# A helical minibinder against a Parcubacteria ACT domain

The starting design is a 93-residue minibinder of four helices, lying across the strands and C-terminal helix of an ACT domain-containing protein from the Parcubacteria group.

Target sequence: MKTINKNISAEKNFPIITVIGEDSKGIVAQISNLLWKKNVNIEEIKQGVIKGRFFMVMAVNLTQANIDFQGLAKELKLLGKKINLDISLYNKEVFTTINNI

Starting binder: SEEEEKELLAEAIAEVLSSLVEAMYEGKEPDFDAVDRLLESAKDLGDDFDDAVERALKKAAAEIAKNMSEENRKQLEALTKAFIEIVKEARNQ

Predicted structure:
């Protein structure tokens, strides 16, 4: 019980946000505002444009956040629908396993 | 042969897209220009190329998924679909 809860909590405290969609002004500001309101720390941002599509990956830290993984995933999905972007939240382990191949 | 060249190019694109994730973990800047050049060189290959890239990405995802929890498998599937969409968008430009 304790080990299972600890592993789930640790894995979900350092998720990765991806953003994909039409390149428009204010995307980073809108996402950062949501994260700020939830006290989510941004640890890294990488962004670019691939063939006219905006692409961003954000590493975030939820250890002091007012929201957990599932709640943040819902808020980000709602924001994505509002501004017509694909905004998704992934466990960091998904990206680590890809790199181990 | 032309089909061998398509398969090699599709594998190169899948590898480059995977490296964007690797750059995140290593703190390196992704080479977006290399991605754009590779996708541009492939745009004349048409739908056969899109199918080759989709196969390569799904094959890689299936190998990785064998060691994942069900939650992480679902997340990997969503990420794989996002990469496939990037390739399809590049072809339409």
């Amino acid at each position: 019980m304790k080990t299972i809860n600890k592993n789930i909590s640790a894995e979900k405290n350092f998720p990765i946000i991806t953003v994909i969609g039409e390149d428009s002004k204010g995307i980073v500001a809108q996402i950062s505002n949501l994260l700020w309101k939830k006290n989510v720390n941004i640890e890294e941002i990488k962004q670019g444009v691939i063939k006219g599509r905006f692409f961003m990956v954000m590493a975030v830290n939820l250890t002091q956040a007012n929201i957990d993984f599932q709640g943040l995933a819902k808020e980000l999905k709602l924001l994505g629908k509002k501004i017509n972007l694909d905004i998704s939240l992934y466990n960091k382990e998904v990206f680590t396993t890809i790199n181990n191949i | 042969s032309e089909e061998e060249e398509k398969e090699l190019l599709a594998e190169a694109i899948a590898e480059v897209l995977s490296s964007l994730v690797e750059a995140m973990y290593e703190g390196k800047e992704p080479d977006f220009d290399a991605v754009d050049r590779l996708l541009e060189s492939a745009k004349d290959l048409g739908d056969d190329f899109d199918d080759a890239v989709e196969r390569a990405l799904k094959k890689a995802a299936a190998e990785i998924a064998k060691n994942m929890s069900e939650e992480n498998r679902k997340q990997l599937e969503a990420l794989t679909k996002a990469f496939i969409e990037i390739v399809k968008e590049a072809r339409n430009q």

Binder helix 4 runs along the interface, setting L76 and L79 against target Y90, V94, F95 and I98, and I86 against target I20 and F55. Helix 2 covers the target stretch from Q47 to K51, while helices 1 and 3 meet the target's C-terminal helix. All structures and outcomes here are computed predictions, not laboratory measurements.

Each trial makes its swaps in the best binder so far, the reference, and they carry forward only if predicted binding improves.

## The target's K51 loop and hydrophobic face

Trial 1 makes K28R, L39F and E40G. Binder K28 grazes target K46, while L39 rests on target K51 and E40 forms a salt bridge with it. Once these swaps are introduced, the predicted interaction weakens. The variant cannot be placed reliably, but glycine removes a charge partner and tends to loosen helices, which may contribute.

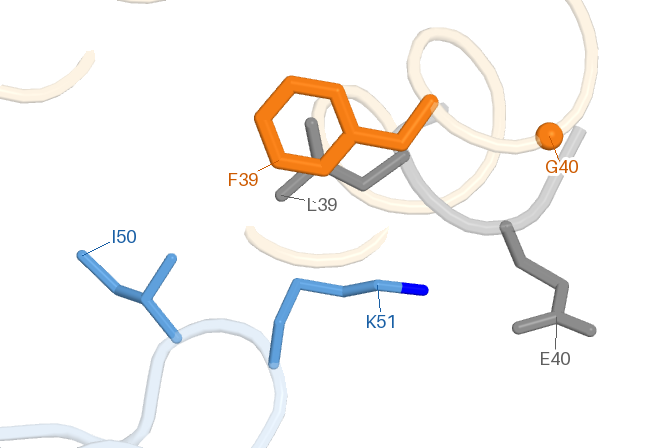
L39F and E40G beside target I50 and K51, with old side chains gray, new ones orange and target residues blue. Only one of the repeated predictions is pictured each time, with dashes for its possible hydrogen bonds; some don't hold up in repeat predictions, and the text doesn't count them.

Trial 2 pairs D36E with L79V. Binder D36 lies against target K51, and L79 against target Y90 and F95. With this pair, the binder is predicted to grip worse. Its placement is uncertain; valine may be too short to reach the aromatic rings, though either swap could be responsible.

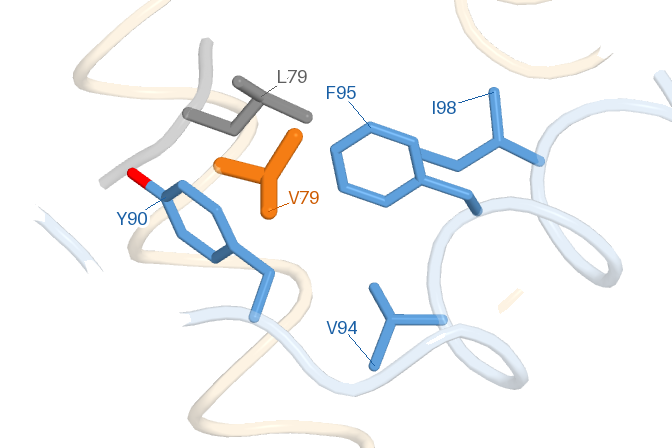
L79V among target Y90, V94, F95 and I98.

Trial 3 tries E22K and I86M. Binder E22 just brushes target N99, and I86 sits on target I20 and F55. What these swaps do to predicted binding is strengthen it, and both enter the reference. Binder K22 now leans on target N99, M86 adds target I50 to the old contacts, and binder M24 picks up target F55. Flexible methionine may fill this hydrophobic patch better, but the lysine could matter too.

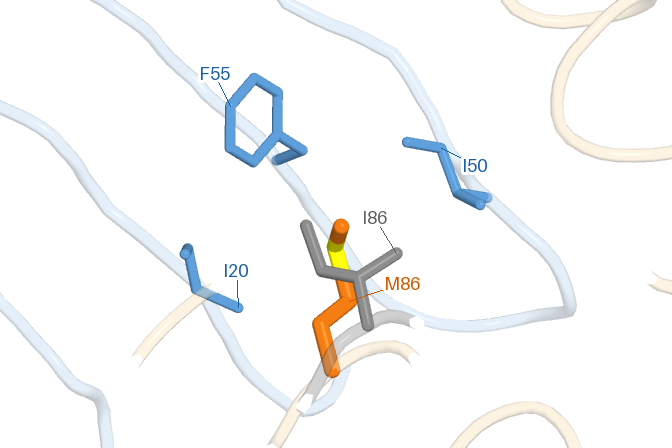
I86M with target I20, I50 and F55.

## Around the target's C-terminal helix

Trial 4 combines I64T, E71W and E89Y. Binder I64 touches target T97, I98 and I101, while E71 and E89 form salt bridges with target K12 and R53, respectively. Computed against the reference, the outcome is strongly negative for binding. No dependable pose emerges. Giving up the charge pairs while shrinking a hydrophobic side chain is plausibly too much at once.

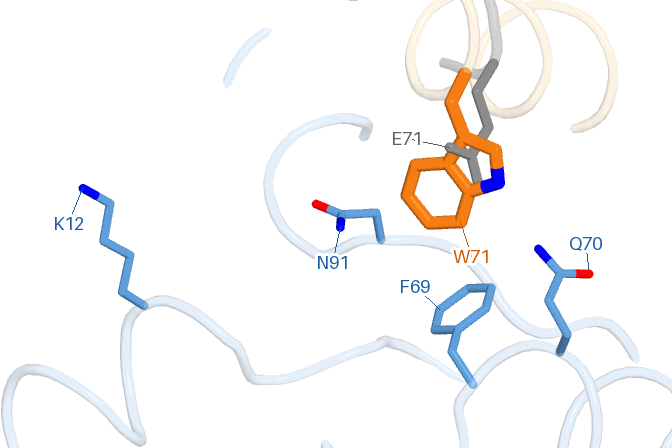
E71W near target K12, F69, Q70 and N91.

Trial 5 makes L20V and E63Y, at positions that only skim target I50 and I101, respectively. This variant's predicted binding is on par with that of the reference, which stays. Binder Y63 settles onto target I101, and V20 has no lasting contact. Both positions may be peripheral, or their effects may cancel.

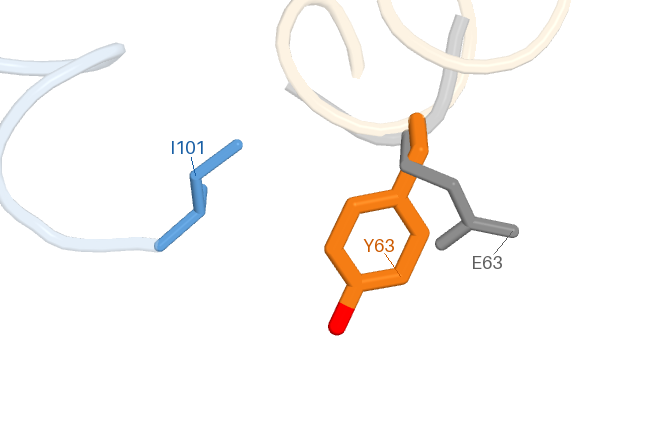
E63Y beside target I101.

Trial 6 tries E71Q and F83T. Binder E71 pairs with target K12, and F83 lies on target F55. Once both are introduced, the modelled interaction weakens sharply. There is no trustworthy pose to inspect, but the loss of a charge, an aromatic ring or both could account for it.

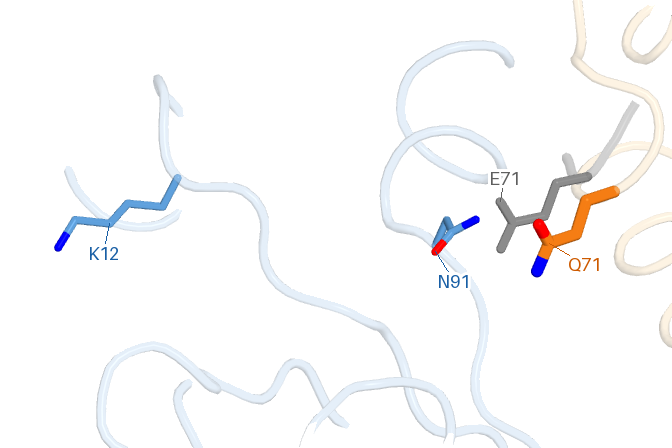
E71Q near target K12 and N91.

Trial 7 brings L57M and M68Y. Binder L57 makes no persistent target contact, and M68, in the loop before helix 4, touches target V94 and T97. With these swaps, the binder is expected to grip better, and it becomes the reference. Binder Y68 keeps that packing and hydrogen-bonds to the backbone of target V94, while binder E71 gains a hydrogen bond to target N91 and binder I64 leaves target T97. Since binder M57 stays off the interface, tyrosine is the likelier contributor, though an effect within the binder remains possible.

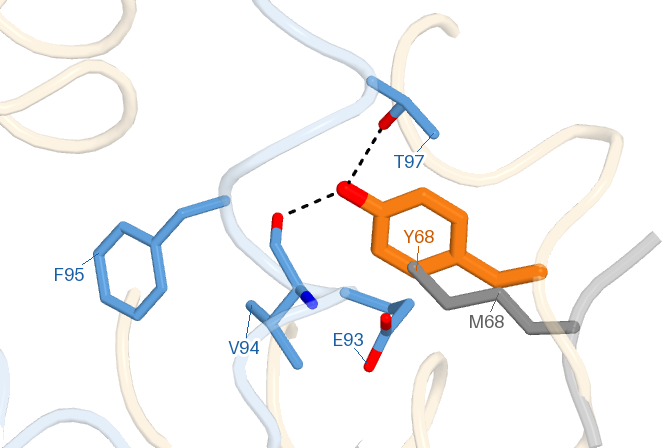
M68Y against target E93, V94, F95 and T97.

## Across the target's strands

Trial 8 pairs D36E with A82Q. Binder D36 rests on target K51, and little A82 hardly reaches target I20 and D86. What the pair does to computed binding is weaken it. Yet binder Q82 hydrogen-bonds to target T18, D86 and Y90 and lies against I20, and binder E36 bonds to the backbone of target K51. Binder E71 loses its bond to target N91, but the contacts do not readily explain the decline.

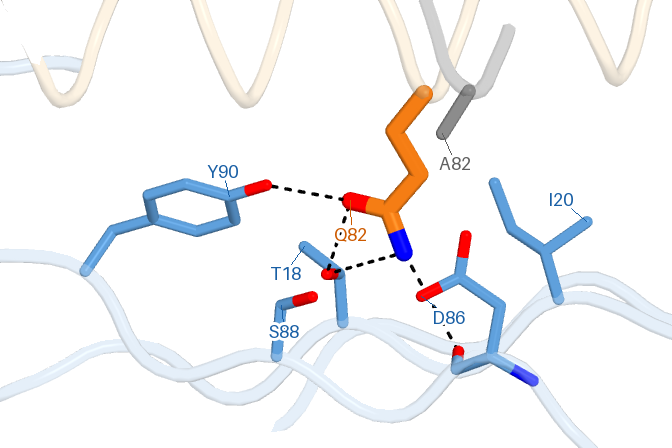
A82Q among target T18, I20, D86, S88 and Y90.

Trial 9 combines F32L with A82Q. Binder F32 covers target G48 and I50, and A82 is again at the fringe of target I20 and D86. Computed against the reference, the result is heavily negative for binding. Binder Q82 makes the same network, but L32 lies on target K51 instead of the strand, and binder Y68 and E71 lose their hydrogen bonds to target V94 and N91. A flat ring probably covers the surface over a glycine better than branched leucine can.

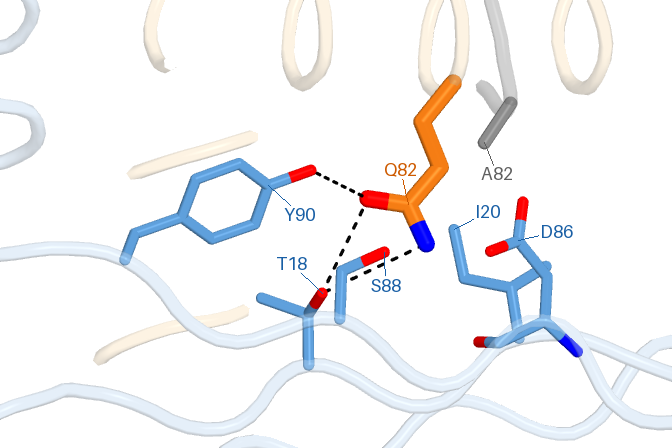
A82Q facing target T18, I20, D86, S88 and Y90.

Trial 10 combines A60R with A82Q. Binder A60 has no regular partner, and A82 only grazes target I20 and D86. This variant's predicted binding is stronger than that of the reference, so both swaps are kept. Binder R60 reaches target I101, Q82 repeats its network, and binder L20, P30 and F32 gain contacts with target F55, K46 and Q47, respectively. Glutamine seems to suit this polar site, but the same bonds accompany both losses and a gain, so its companion swaps evidently matter.

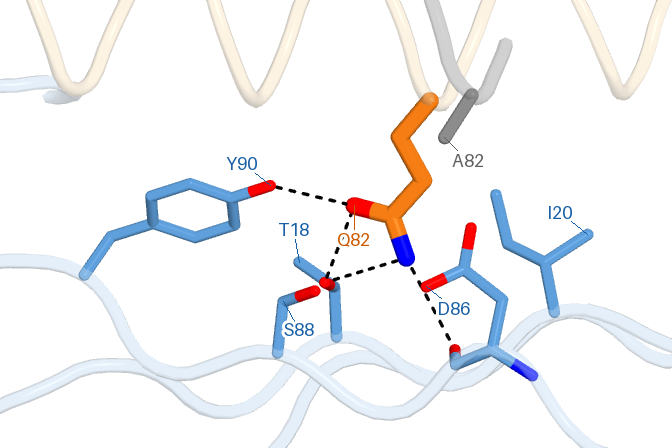
A82Q alongside target T18, I20, D86, S88 and Y90.

Trial 11 makes F32R, L76G and F83W. Binder F32 spans target Q47, G48, I50 and F55, L76 touches target V94, and F83 meets target I20 and F55. Once these are introduced, the predicted interaction weakens greatly. The binder finds no convincing placement. A charge on a hydrophobic patch, a glycine within a helix and a bulkier ring are all plausible causes.

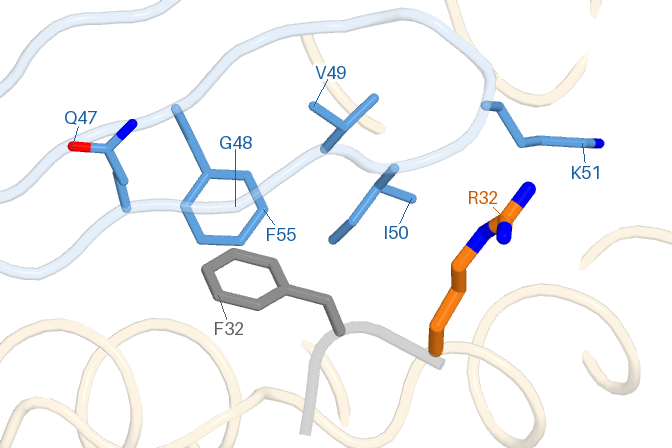
F32R beside target Q47, G48, V49, I50, K51 and F55.

Trial 12 tries L20V and E63K. Binder L20 now rests on target F55, while E63 skims target I101. With these swaps, the modelled binder grips about the same, and the reference stands. Binder V20 draws back from target F55, K63 lies on target I101, and binder E71 comes near the like-charged target E11. Small gains and losses may balance, much as in trial 5.

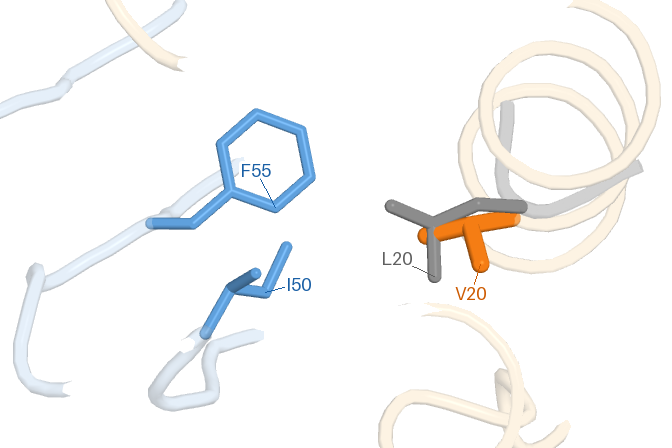
L20V near target I50 and F55.

## The binder's Y68 loop and surrounding helices

Trial 13 pairs F32K with Y68L. Binder F32 covers the strand around target G48, and Y68 lies on target V94 and T97, bonding to the V94 backbone. What these swaps do to predicted binding is weaken it severely. Binder K32 merely brushes target V49 and I50, L68 retains only target T97, and binder F83 loses target F55. Removing both rings probably loosens separate parts of the interface together.

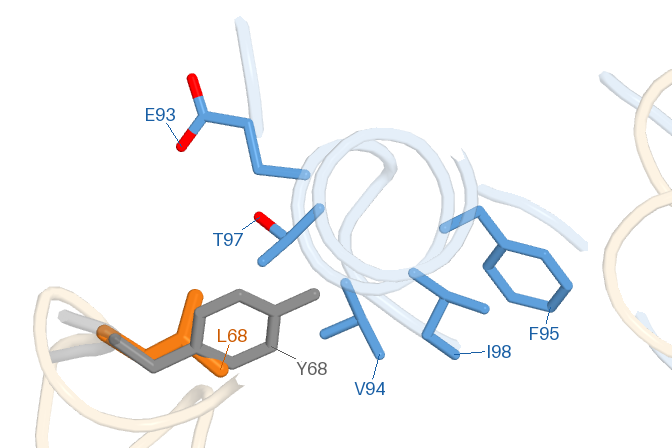
Y68L against target E93, V94, F95, T97 and I98.

Trial 14 makes R60L and L79V. Binder R60 touches target I101, while L79 nestles against target Y90 and F95, with a backbone hydrogen bond to that tyrosine. Computed against the reference, the outcome is strongly negative for binding. The pose is unresolved. Both variants carrying L79V have lost ground, suggesting that leucine's reach or helix preference matters, although neither isolates the swap.

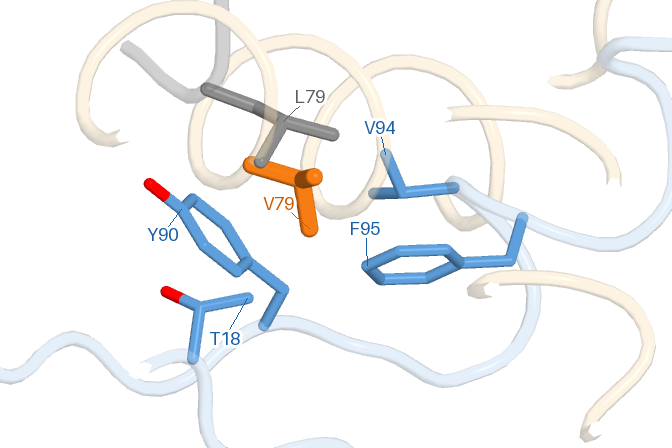
L79V, with the variant laid onto the earlier design's pose, near target T18, Y90, V94 and F95.

Trial 15 tries E63H and Y68P. Binder E63 grazes target I101, and Y68 holds target V94 and T97. This variant's expected binding is far weaker than that of the reference. Neither new residue keeps a stable contact, binder I64 leaves target I98 and I101, and binder E71 loses its salt bridge to target K12. Proline lacks tyrosine's aromatic ring and hydroxyl, and may also bend the loop enough to displace its neighbours.

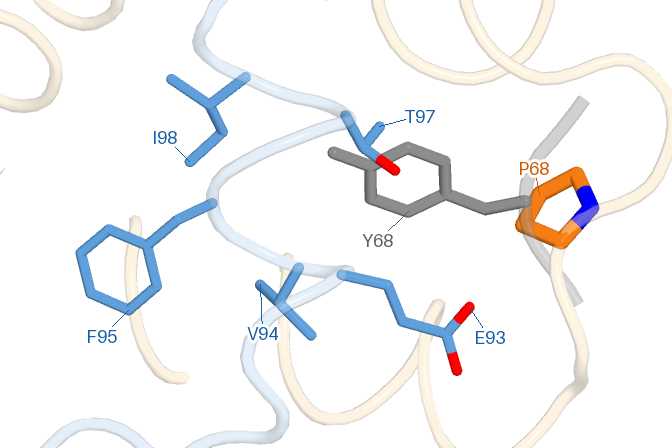
Y68P beside target E93, V94, F95, T97 and I98.

## Between target F55 and the C-terminal tail

Trial 16 brings M24R and E71M. Binder M24 lies against target K46, F55 and V57, and E71 engages target K12 and N91. Once the pair is introduced, the computed interaction weakens drastically. Without a reliable pose the reason is conjecture: arginine brings positive charge to a largely hydrophobic site beside a lysine, and methionine cannot replace glutamate's polar bonds.

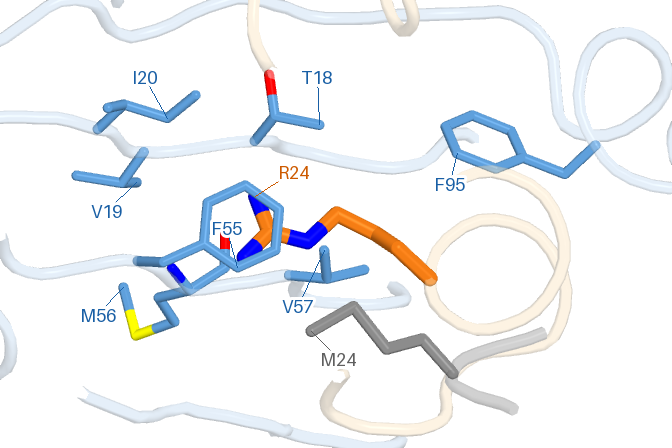
M24R, with the variant laid onto the earlier design's pose, near target T18, I20, F55, V57 and F95.

Trial 17 combines I64K, F83Y and E85K. Binder I64 touches target I98 and I101, F83 sits on target I20 and F55, and E85 has no consistent partner. With these swaps, the binder is predicted to grip far better, and it becomes the reference. Binder Y83 keeps target F55, reaches I98 and hydrogen-bonds to N99, whose backbone also bonds to binder S18. Binder K64 shifts to target T97 and K85 just brushes target D86, while helix 1 gains some packing and loses some. Tyrosine's link between the target's strand and helix is an attractive explanation, but the lysines may share the credit.

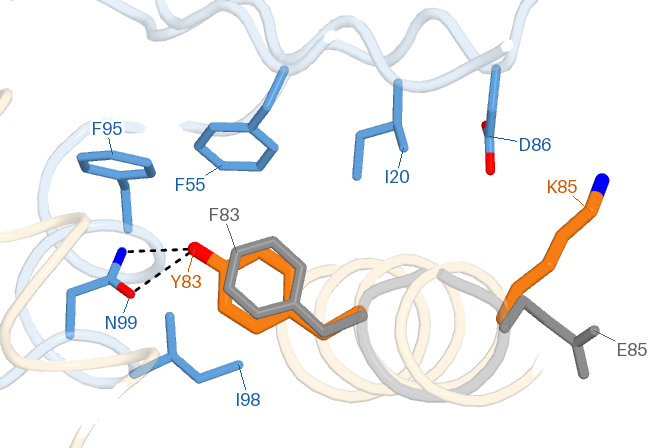
F83Y and E85K with target I20, F55, D86, F95, I98 and N99.

Trial 18 pairs Y25G with D36E. Binder Y25 lies on target F95 and I101, and D36 rests on target K51 and bonds to its backbone. What this pair does to predicted binding is weaken it greatly, so the reference stays. Binder G25 has no lasting contact, E36 keeps the packing without the bond, and binder S18 loses its bond to target N99. New contacts elsewhere, including a salt bridge from binder E29 to target K46, apparently fail to compensate. The missing ring is a likely cause, though every variant with D36E has also fared worse.

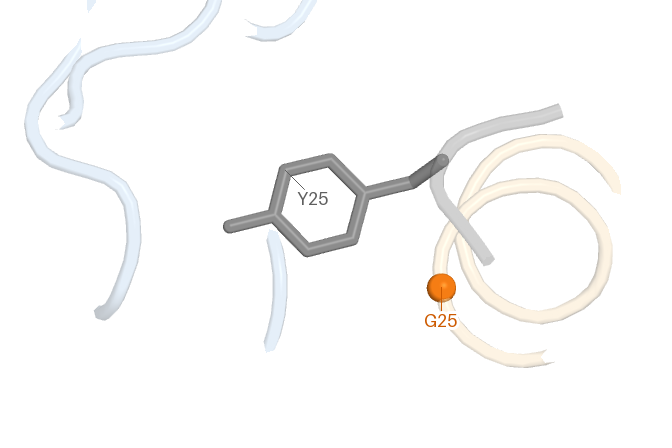
Y25G, with the old binder laid onto the new pose and no target residue close enough to draw.

## The whole interface

The best design comes from trial 17 and is predicted to bind far better than the start, with a confidently modelled interface. It carries E22K, L57M, A60R, I64K, M68Y, A82Q, F83Y, E85K and I86M.

Final binder: SEEEEKELLAEAIAEVLSSLVKAMYEGKEPDFDAVDRLLESAKDLGDDFDDAVERAMKKRAAEKAKNYSEENRKQLEALTKQYIKMVKEARNQ

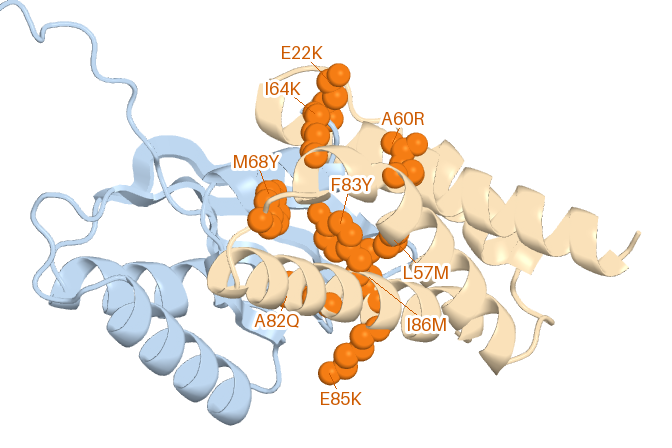
The final complex, with the target pale blue, the binder pale orange and side chains that differ from the start as orange spheres.

Because swaps always came in groups, the preferences at single positions are inferences. The predictions favor a hydrophobic centre: binder F32 over target G48 and I50, M86 on target I20, I50 and F55, and leucines at binder positions 76 and 79 against the target's C-terminal helix. Binder V21, M24 and Y25 complete the cover over target F55 and F95.

They also favor side chains that pack and hydrogen-bond at once. In the final model, binder Y68 bonds to target T97 and the E93 backbone, binder Y83 to target N99, and binder Q82 to target T18, D86 and Y90. At the rim, acidic binder residues meet basic ones, D36 and E40 at target K51 and E89 at target R53. Binder positions 20 and 63 appear tolerant.

The predictions disfavor variants that put positive charge at binder positions 24 or 32, remove the aromatic rings at 25, 32, 68 or 83, shorten L79, lengthen D36, replace E71, or place glycine in the contacting helices. New hydrogen bonds look most useful when the packing around them is preserved.